# Designing a minibinder for a COQ10 START domain protein

The target is the Coenzyme Q-binding protein COQ10 START domain-containing protein from Diaporthales.

Target sequence: MASTKAANFTTSTPPVPRDCNGSIAPQPIATPTYGPGGSFTIRCSTNISAPPDAVFAVLTDYSRWPEWNRFVRKATVNPDDLPSQGDNTDATTIRKDMRLTFDVHMDPLDPESSPRKEHMFVTTLEPYEAVKGAEGKGWRIAWKSTGYPSLALRSERVQEFVDDGNGNTEYTCWETMYGPLAPVVKWTVGSKLETAFQCWNEDLKKQAEEGVTT

Starting binder sequence: DDDDDDDDDVAKITKAILKIAKKLKKKSGMDPEDLFDILIRAAIKLLRRKEKRRAEEAAAERRR

Predicted complex (target, then binder):
Amino acid sequence: MASTKAANFTTSTPPVPRDCNGSIAPQPIATPTYGPGGSFTIRCSTNISAPPDAVFAVLTDYSRWPEWNRFVRKATVNPDDLPSQGDNTDATTIRKDMRLTFDVHMDPLDPESSPRKEHMFVTTLEPYEAVKGAEGKGWRIAWKSTGYPSLALRSERVQEFVDDGNGNTEYTCWETMYGPLAPVVKWTVGSKLETAFQCWNEDLKKQAEEGVTT
Amino acid sequence: DDDDDDDDDVAKITKAILKIAKKLKKKSGMDPEDLFDILIRAAIKLLRRKEKRRAEEAAAERRR
Repeated sequence: MASTKAANFTTSTPPVPRDCNGSIAPQPIATPTYGPGGSFTIRCSTNISAPPDAVFAVLTDYSRWPEWNRFVRKATVNPDDLPSQGDNTDATTIRKDMRLTFDVHMDPLDPESSPRKEHMFVTTLEPYEAVKGAEGKGWRIAWKSTGYPSLALRSERVQEFVDDGNGNTEYTCWETMYGPLAPVVKWTVGSKLETAFQCWNEDLKKQAEEGVTT
Repeated sequence: DDDDDDDDDVAKITKAILKIAKKLKKKSGMDPEDLFDILIRAAIKLLRRKEKRRAEEAAAERRR
């Protein structure tokens, strides 16, 4: 009971401070698929005045991303990964092992920016308790990029939805870039990614909190 | 060894990309995303040329 240890995992990390603006971490953070040894990590965190299940539902409903998400304005699922006909909720919900294509806007503050298409694979999607025995239910979801030669460039984004002890959510995300071309990413678009992560967290917060008040 | 050839090629590509980046630094005002696209596309193209040459060499060895 008094043991407040997080679940036994090597990929979730206390090093992402609370209320952390989108920023490059002082040290790379391990991810579930690739572990330690990353080149750099961008991270962001915020408290969201909505339960973890509600925040998770907003994020995983990829069909509504165009309504709120300035950073990734559209997600398209590989048709082979869609559920059988007759389950509409599952048809619009992100699931483990799903192949997705994201319309990523590296200038999220520009409503007229053009997207980049980035291909992703959902590697982790699971219930998650940062504090063992907590009454609230949390979630963890991760996806990796699949569109670049893996010897040259790999990345994985991890997101944790943790009950803050008051029925709200500590939302934490980070993405670690691996491989010899990762410094090119950092040097060219690192600050754009910091802004984009900030926008993602702000937009998710706003959307999830509006859902609770209605 | 032969296993180290891929690591050496990636390091050579990275150095070439950084040299291109230094030349492009002189172009004030280049959009960072355009620079990213140029550098990553160049790196991927070089890697694909390496893979093609290795496939051609393997095919030639089999015809002997």

Every structure and every change in binding described here is a computational prediction, not a measurement.

## Round 1: A to G at position 21

Does swapping A to G at position 21, in the binder's first helix, bring about stronger binding than that of the starting sequence?

Prediction: Yes, much stronger binding results. Alanine rests against target W187, whereas glycine hardly reaches it, and binder T14 gains a hydrogen bond to the backbone of target P180. Removing the methyl group may let the helix settle more favorably beside the bulky tryptophan. This design becomes the parent sequence.

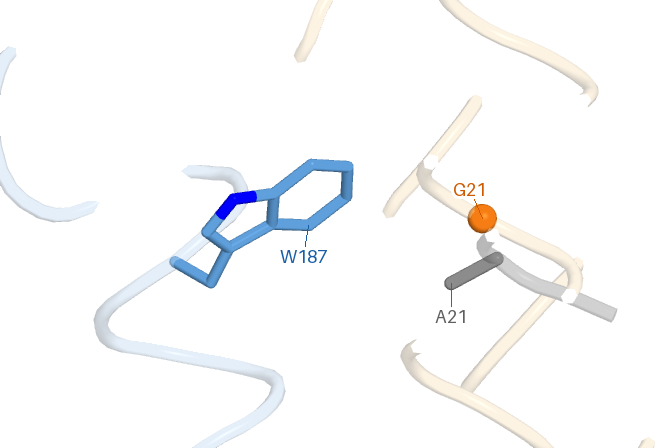
A to G at position 21 beside target W187, with the old side chain gray, the new one orange and target residues blue. Here and below, any dashes link polar atoms that lie close in one sampled model; only those that persist from model to model count as bonds in the text.

## Round 2: E to M at position 33

Would E to M at position 33, in the second helix, hurt how this binder sticks to the target?

Prediction: Yes, it is expected to hurt. Glutamate touches target M106 and forms a salt bridge with R116, despite lying near the negatively charged D107. Methionine contacts target M106, R116, V189 and K192, but this broader contact apparently cannot replace the charge pairing. The parent sequence stays.

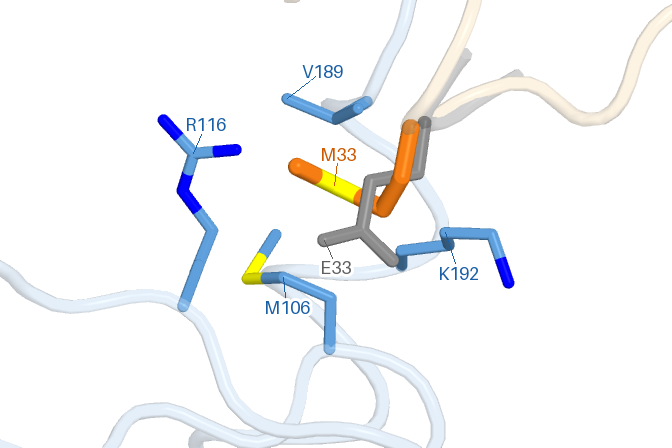
E to M at position 33, with target M106, R116, V189 and K192.

## Round 3: E to R at position 33

What effect does E to R at position 33 have on how well the binder recognises the target?

Prediction: Recognition suffers badly. Arginine keeps the contact with target M106 and trades the salt bridge to R116 for one to D107. R116 seems the more valuable partner, and a positive charge near it may be unwelcome. E33 remains.

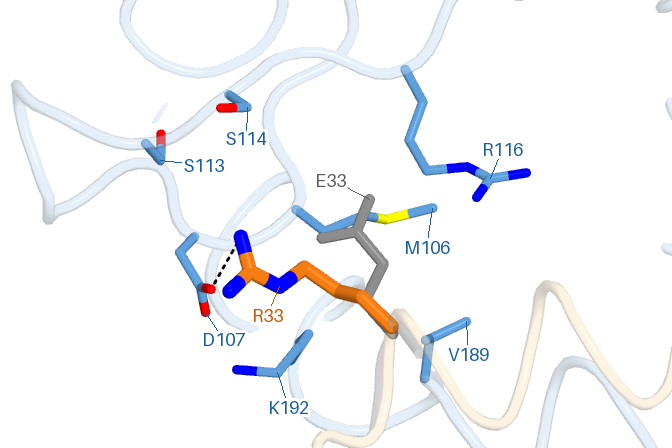
E to R at position 33, with target residues including M106, D107 and R116.

## Round 4: L to Q at position 47

Would you expect L to Q at position 47, in the second helix, to help this binder engage the target?

Prediction: No, it should greatly hinder engagement. Leucine lies against target A152 and L181, while glutamine keeps only A152. A polar amide is probably a poor match for this nonpolar patch. The swap is dropped.

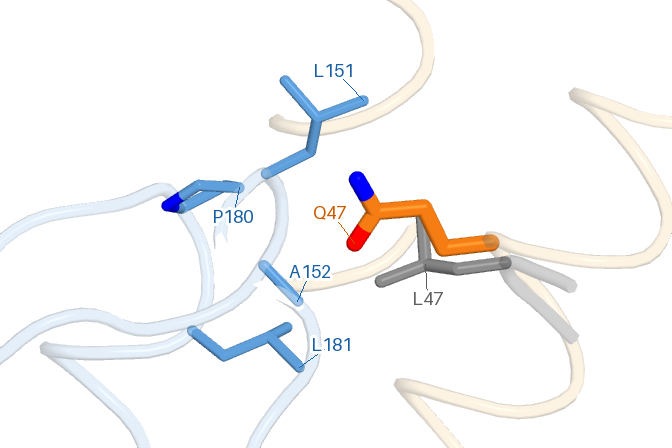
L to Q at position 47, with target L151, A152, P180 and L181.

## Round 5: F to Y at position 36

Does F to Y at position 36, in the second helix, bring about stronger binding than that of the parent sequence?

Prediction: No, binding weakens sharply. Both rings sit among target R116, V185, T188 and V189, and tyrosine adds a hydrogen bond to Y148. The contacts alone do not explain the loss, though burying a hydroxyl may cost more than that bond returns. F36 stays.

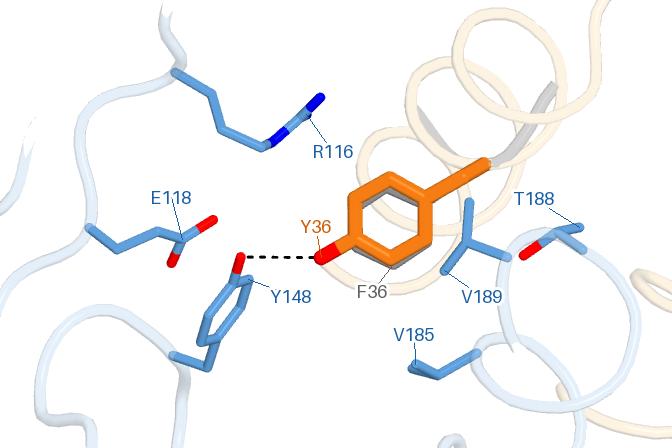
F to Y at position 36, with target residues including R116, Y148, V185, T188 and V189.

## Round 6: L to T at position 39

Would L to T at position 39, in the second helix, hurt how this binder sticks to the target?

Prediction: Yes, it should hurt a great deal. Leucine presses against V184 on the target's helix, while the shorter, more polar threonine only grazes V184 and T188. Binder T14 picks up target L181, but that apparently does not make up for the lost hydrophobic fit. The parent sequence is unchanged.

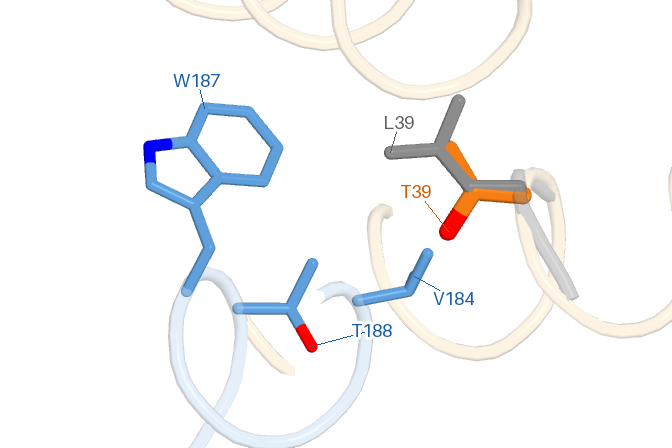
L to T at position 39, with target V184, W187 and T188.

## Round 7: F to D at position 36

How does F to D at position 36 affect the binder's recognition of the target?

Prediction: Recognition suffers severely. The model cannot place this variant reliably, so its contacts are unknown. A small, charged aspartate presumably cannot stand in for a ring nestled against target V185, T188 and V189, even with R116 nearby. The swap is discarded.

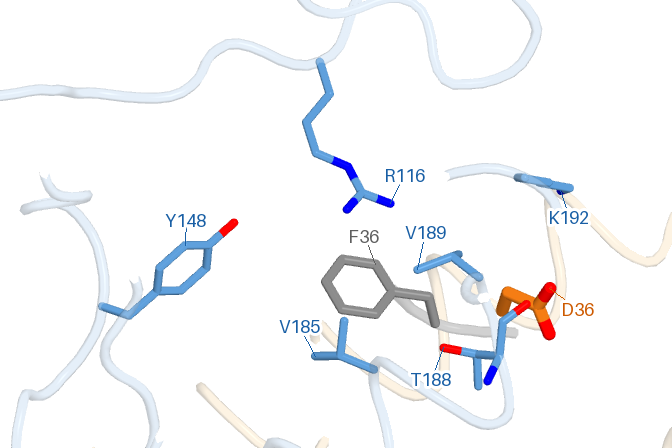
F to D at position 36, with target residues including R116, V185, T188 and V189.

## Round 8: L to I at position 18

Would you expect L to I at position 18, in the first helix, to help this binder engage the target?

Prediction: No, it should hinder engagement considerably. Leucine reaches target V184 and W187, but isoleucine keeps only V184, although binder T14 gains contact with target L181. The two isomers are similarly hydrophobic, so shape likely matters: isoleucine branches closer to the backbone and misses the tryptophan. L18 is retained.

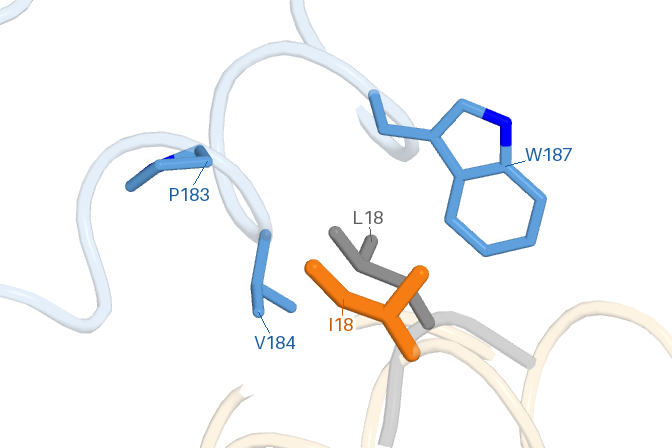
L to I at position 18, with target P183, V184 and W187.

## Round 9: L to Y at position 39

Does L to Y at position 39 bring about stronger binding than that of the parent sequence?

Prediction: No, binding is far weaker. Leucine fits against target V184, but no dependable arrangement of the complex emerges with tyrosine. Together with the threonine result, this suggests a site that needs a medium-sized, nonpolar side chain. L39 stays.

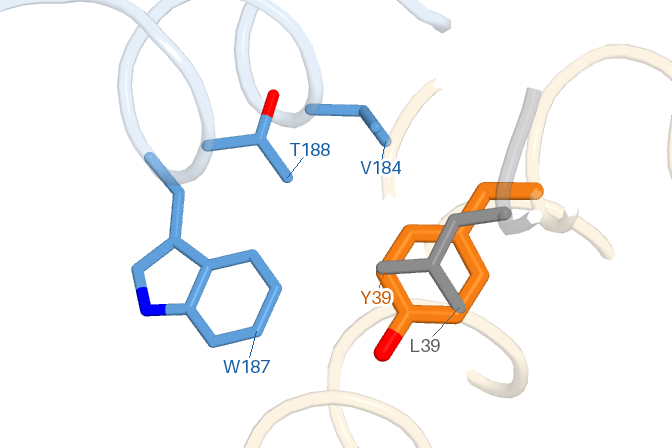
L to Y at position 39, with target V184, W187 and T188.

## Round 10: I to H at position 44

Would I to H at position 44, in the second helix, hurt how this binder sticks to the target?

Prediction: Yes, it is expected to hurt badly. Both residues touch P149 in a target loop. Elsewhere, binder D31 gains a salt bridge with target K192, binder T14 meets target L181, and binder E33 leans against target R116. These gains leave the decline unexplained, though a polar imidazole may suit proline less well than isoleucine does. The swap is not kept.

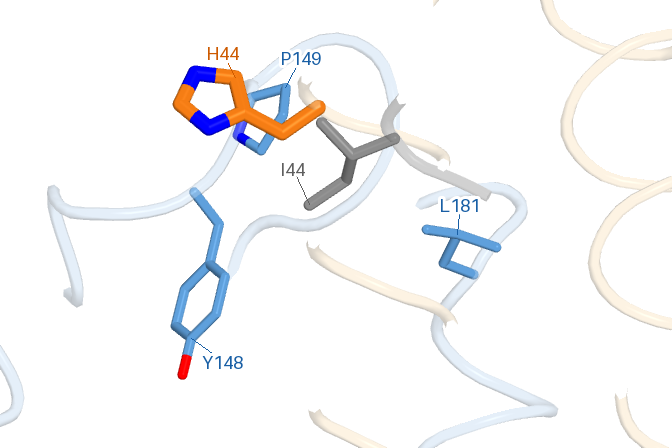
I to H at position 44, with target Y148, P149 and L181.

## Round 11: A to Y at position 43

What does A to Y at position 43, in the second helix, do to recognition of the target?

Prediction: Recognition suffers greatly. Alanine touches target L181, and tyrosine extends to A152 and P180 as well, but binder I40 loses its contact with target V184. The large ring may wedge the neighboring surfaces apart. The parent sequence carries on.

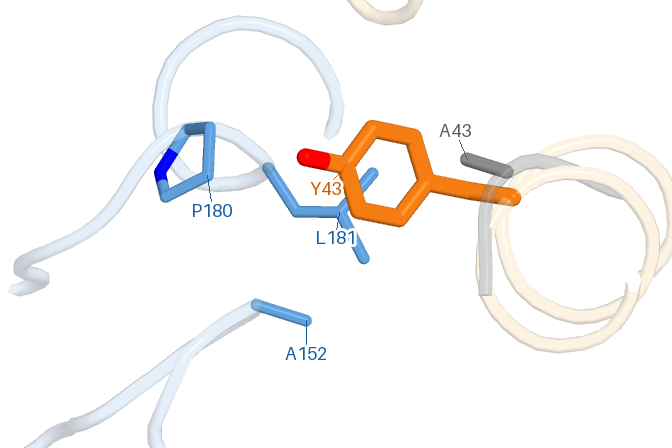
A to Y at position 43, with target A152, P180 and L181.

## Round 12: E to D at position 33

Would you expect E to D at position 33 to help this binder engage the target?

Prediction: No, it should hinder engagement. Aspartate preserves the contact with target M106 and the salt bridge to R116, adds a backbone hydrogen bond with R116, and no longer sits close to D107. The contacts do not account for the setback, but glutamate's longer reach or greater helix propensity may matter alongside its charge. E33 is kept.

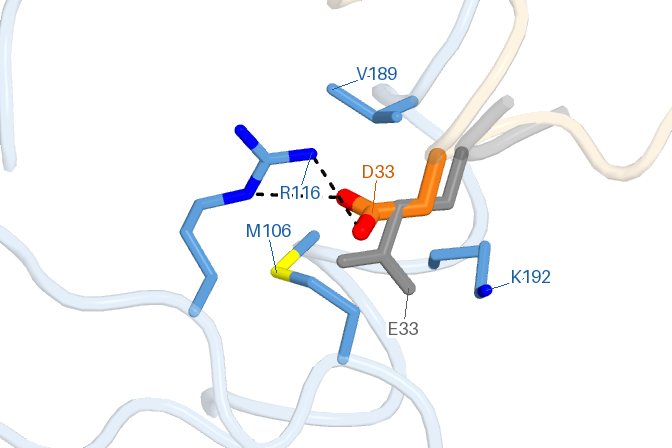
E to D at position 33, with target M106, R116, V189 and K192.

## Round 13: V to Q at position 10

Does V to Q at position 10, in the first helix, bring about stronger binding than that of the parent sequence?

Prediction: Yes, stronger binding results. Glutamine, like valine, rests against P180 in a target loop, and binder E33 now lies against target R116. That contact also appears in round 10, so it is not a sufficient explanation. Glutamine's greater liking for helices may contribute. The new parent sequence carries Q10 and G21.

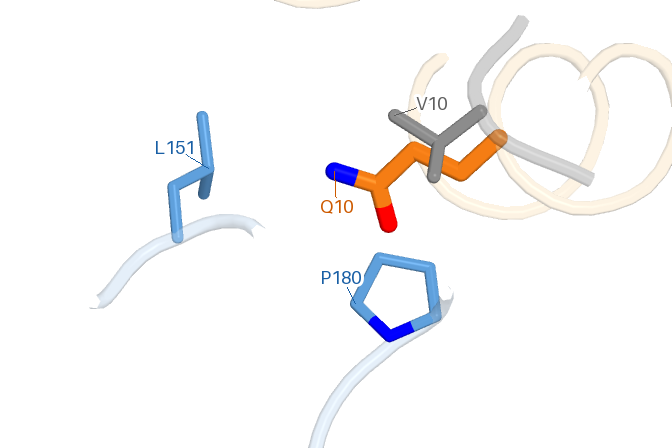
V to Q at position 10, with target L151 and P180.

## Round 14: L to Q at position 35

Would L to Q at position 35, in the second helix, hurt how this binder sticks to the target?

Prediction: Yes, it should hurt substantially. Leucine sits snugly against target W187 and T188, whereas glutamine only brushes them. The tryptophan's broad ring probably needs a hydrophobic partner here. L35 remains.

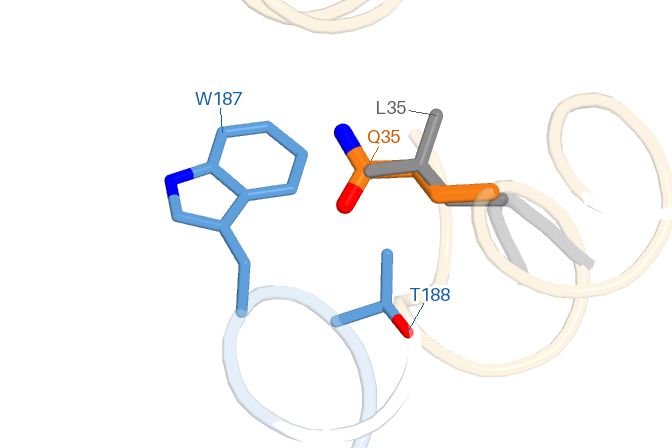
L to Q at position 35, with target W187 and T188.

## Round 15: L to I at position 47

How does L to I at position 47 change the binder's recognition of the target?

Prediction: Recognition suffers. Isoleucine holds on to target L181 but loses A152, the reverse of glutamine. Its smaller penalty suggests that nonpolar character counts, while leucine's shape is what spans both residues. The parent sequence stands.

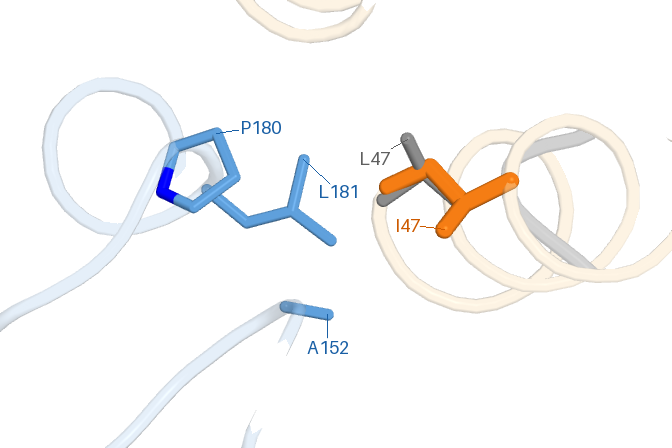
L to I at position 47, with target A152, P180 and L181.

## Round 16: P to S at position 32

Would you expect P to S at position 32, in the second helix, to help this binder engage the target?

Prediction: No, engagement seems essentially unaffected. Serine keeps proline's contact with target K192 and adds a hydrogen bond to the backbone of T188. That bond may merely offset the loss of proline's rigidity. P32 stays in the parent sequence.

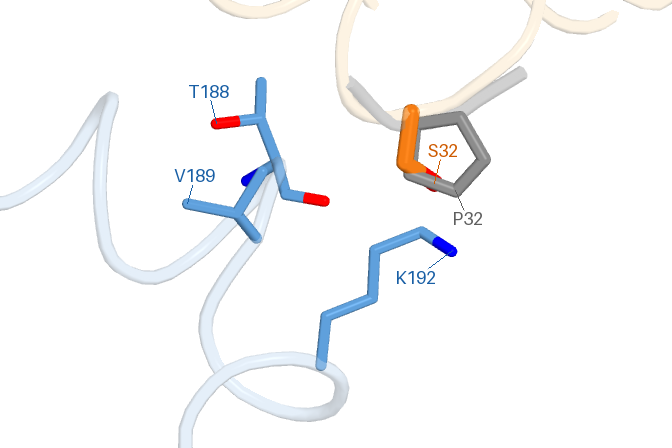
P to S at position 32, with target T188, V189 and K192.

## Round 17: A to G at position 43

Does A to G at position 43 bring about stronger binding than that of the parent sequence?

Prediction: Yes, binding strengthens. Glycine gives up most of alanine's contact with target L181, but binder I17 now meets target V184 and binder L47 reaches target P180. Less bulk may let the surrounding side chains close in, which also fits the result with tyrosine. The swap is carried forward.

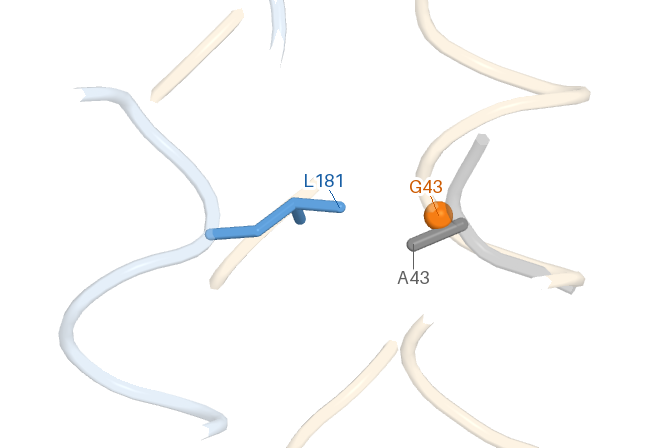
A to G at position 43, beside target L181.

## The final design

The best design combines V to Q at position 10 with A to G at positions 21 and 43. It is predicted to bind far better than the starting sequence, and its interface is modelled with confidence.

Final binder sequence: DDDDDDDDDQAKITKAILKIGKKLKKKSGMDPEDLFDILIRAGIKLLRRKEKRRAEEAAAERRR

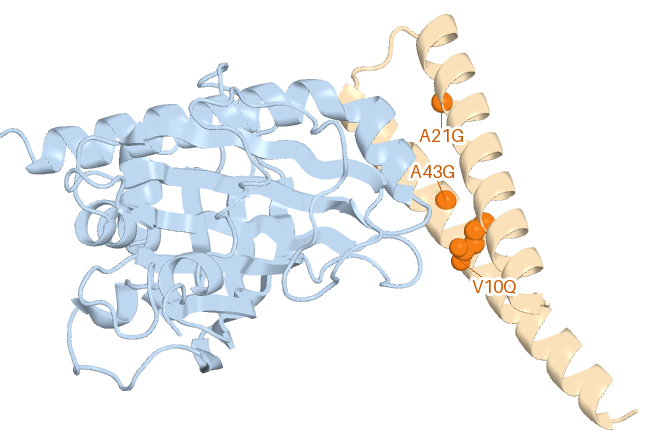
The final complex, with the target pale blue, the binder pale orange and the changed positions as orange spheres.

## What this target wants from a binder

The predictions favor closely fitting nonpolar side chains along the target helix from L181 to K192. Binder L18, L35 and L39 cover target W187, with I17, L18, L39 and I40 around V184. Binder F36 supplies an unsubstituted ring against target V185, T188 and V189, while binder I44 and L47 meet the loop at P149 and A152.

Among polar residues, the predictions favor glutamate at binder position 33, paired with target R116 alongside binder D37. Binder T14 hydrogen-bonds to the backbone of target P180, beside which glutamine is preferred to valine at position 10. Position 32 accepts proline or serine. Glycine is favored at positions 21 and 43, probably because it leaves room for target W187 and L181.

The modelled results argue against polar replacements at binder positions 35, 36, 39, 44 and 47, bulky rings at 39 and 43, isoleucine at 18 and 47, and shortening, neutralizing or reversing the charge of E33. An extra hydrogen bond or salt bridge is not enough by itself to improve predicted binding.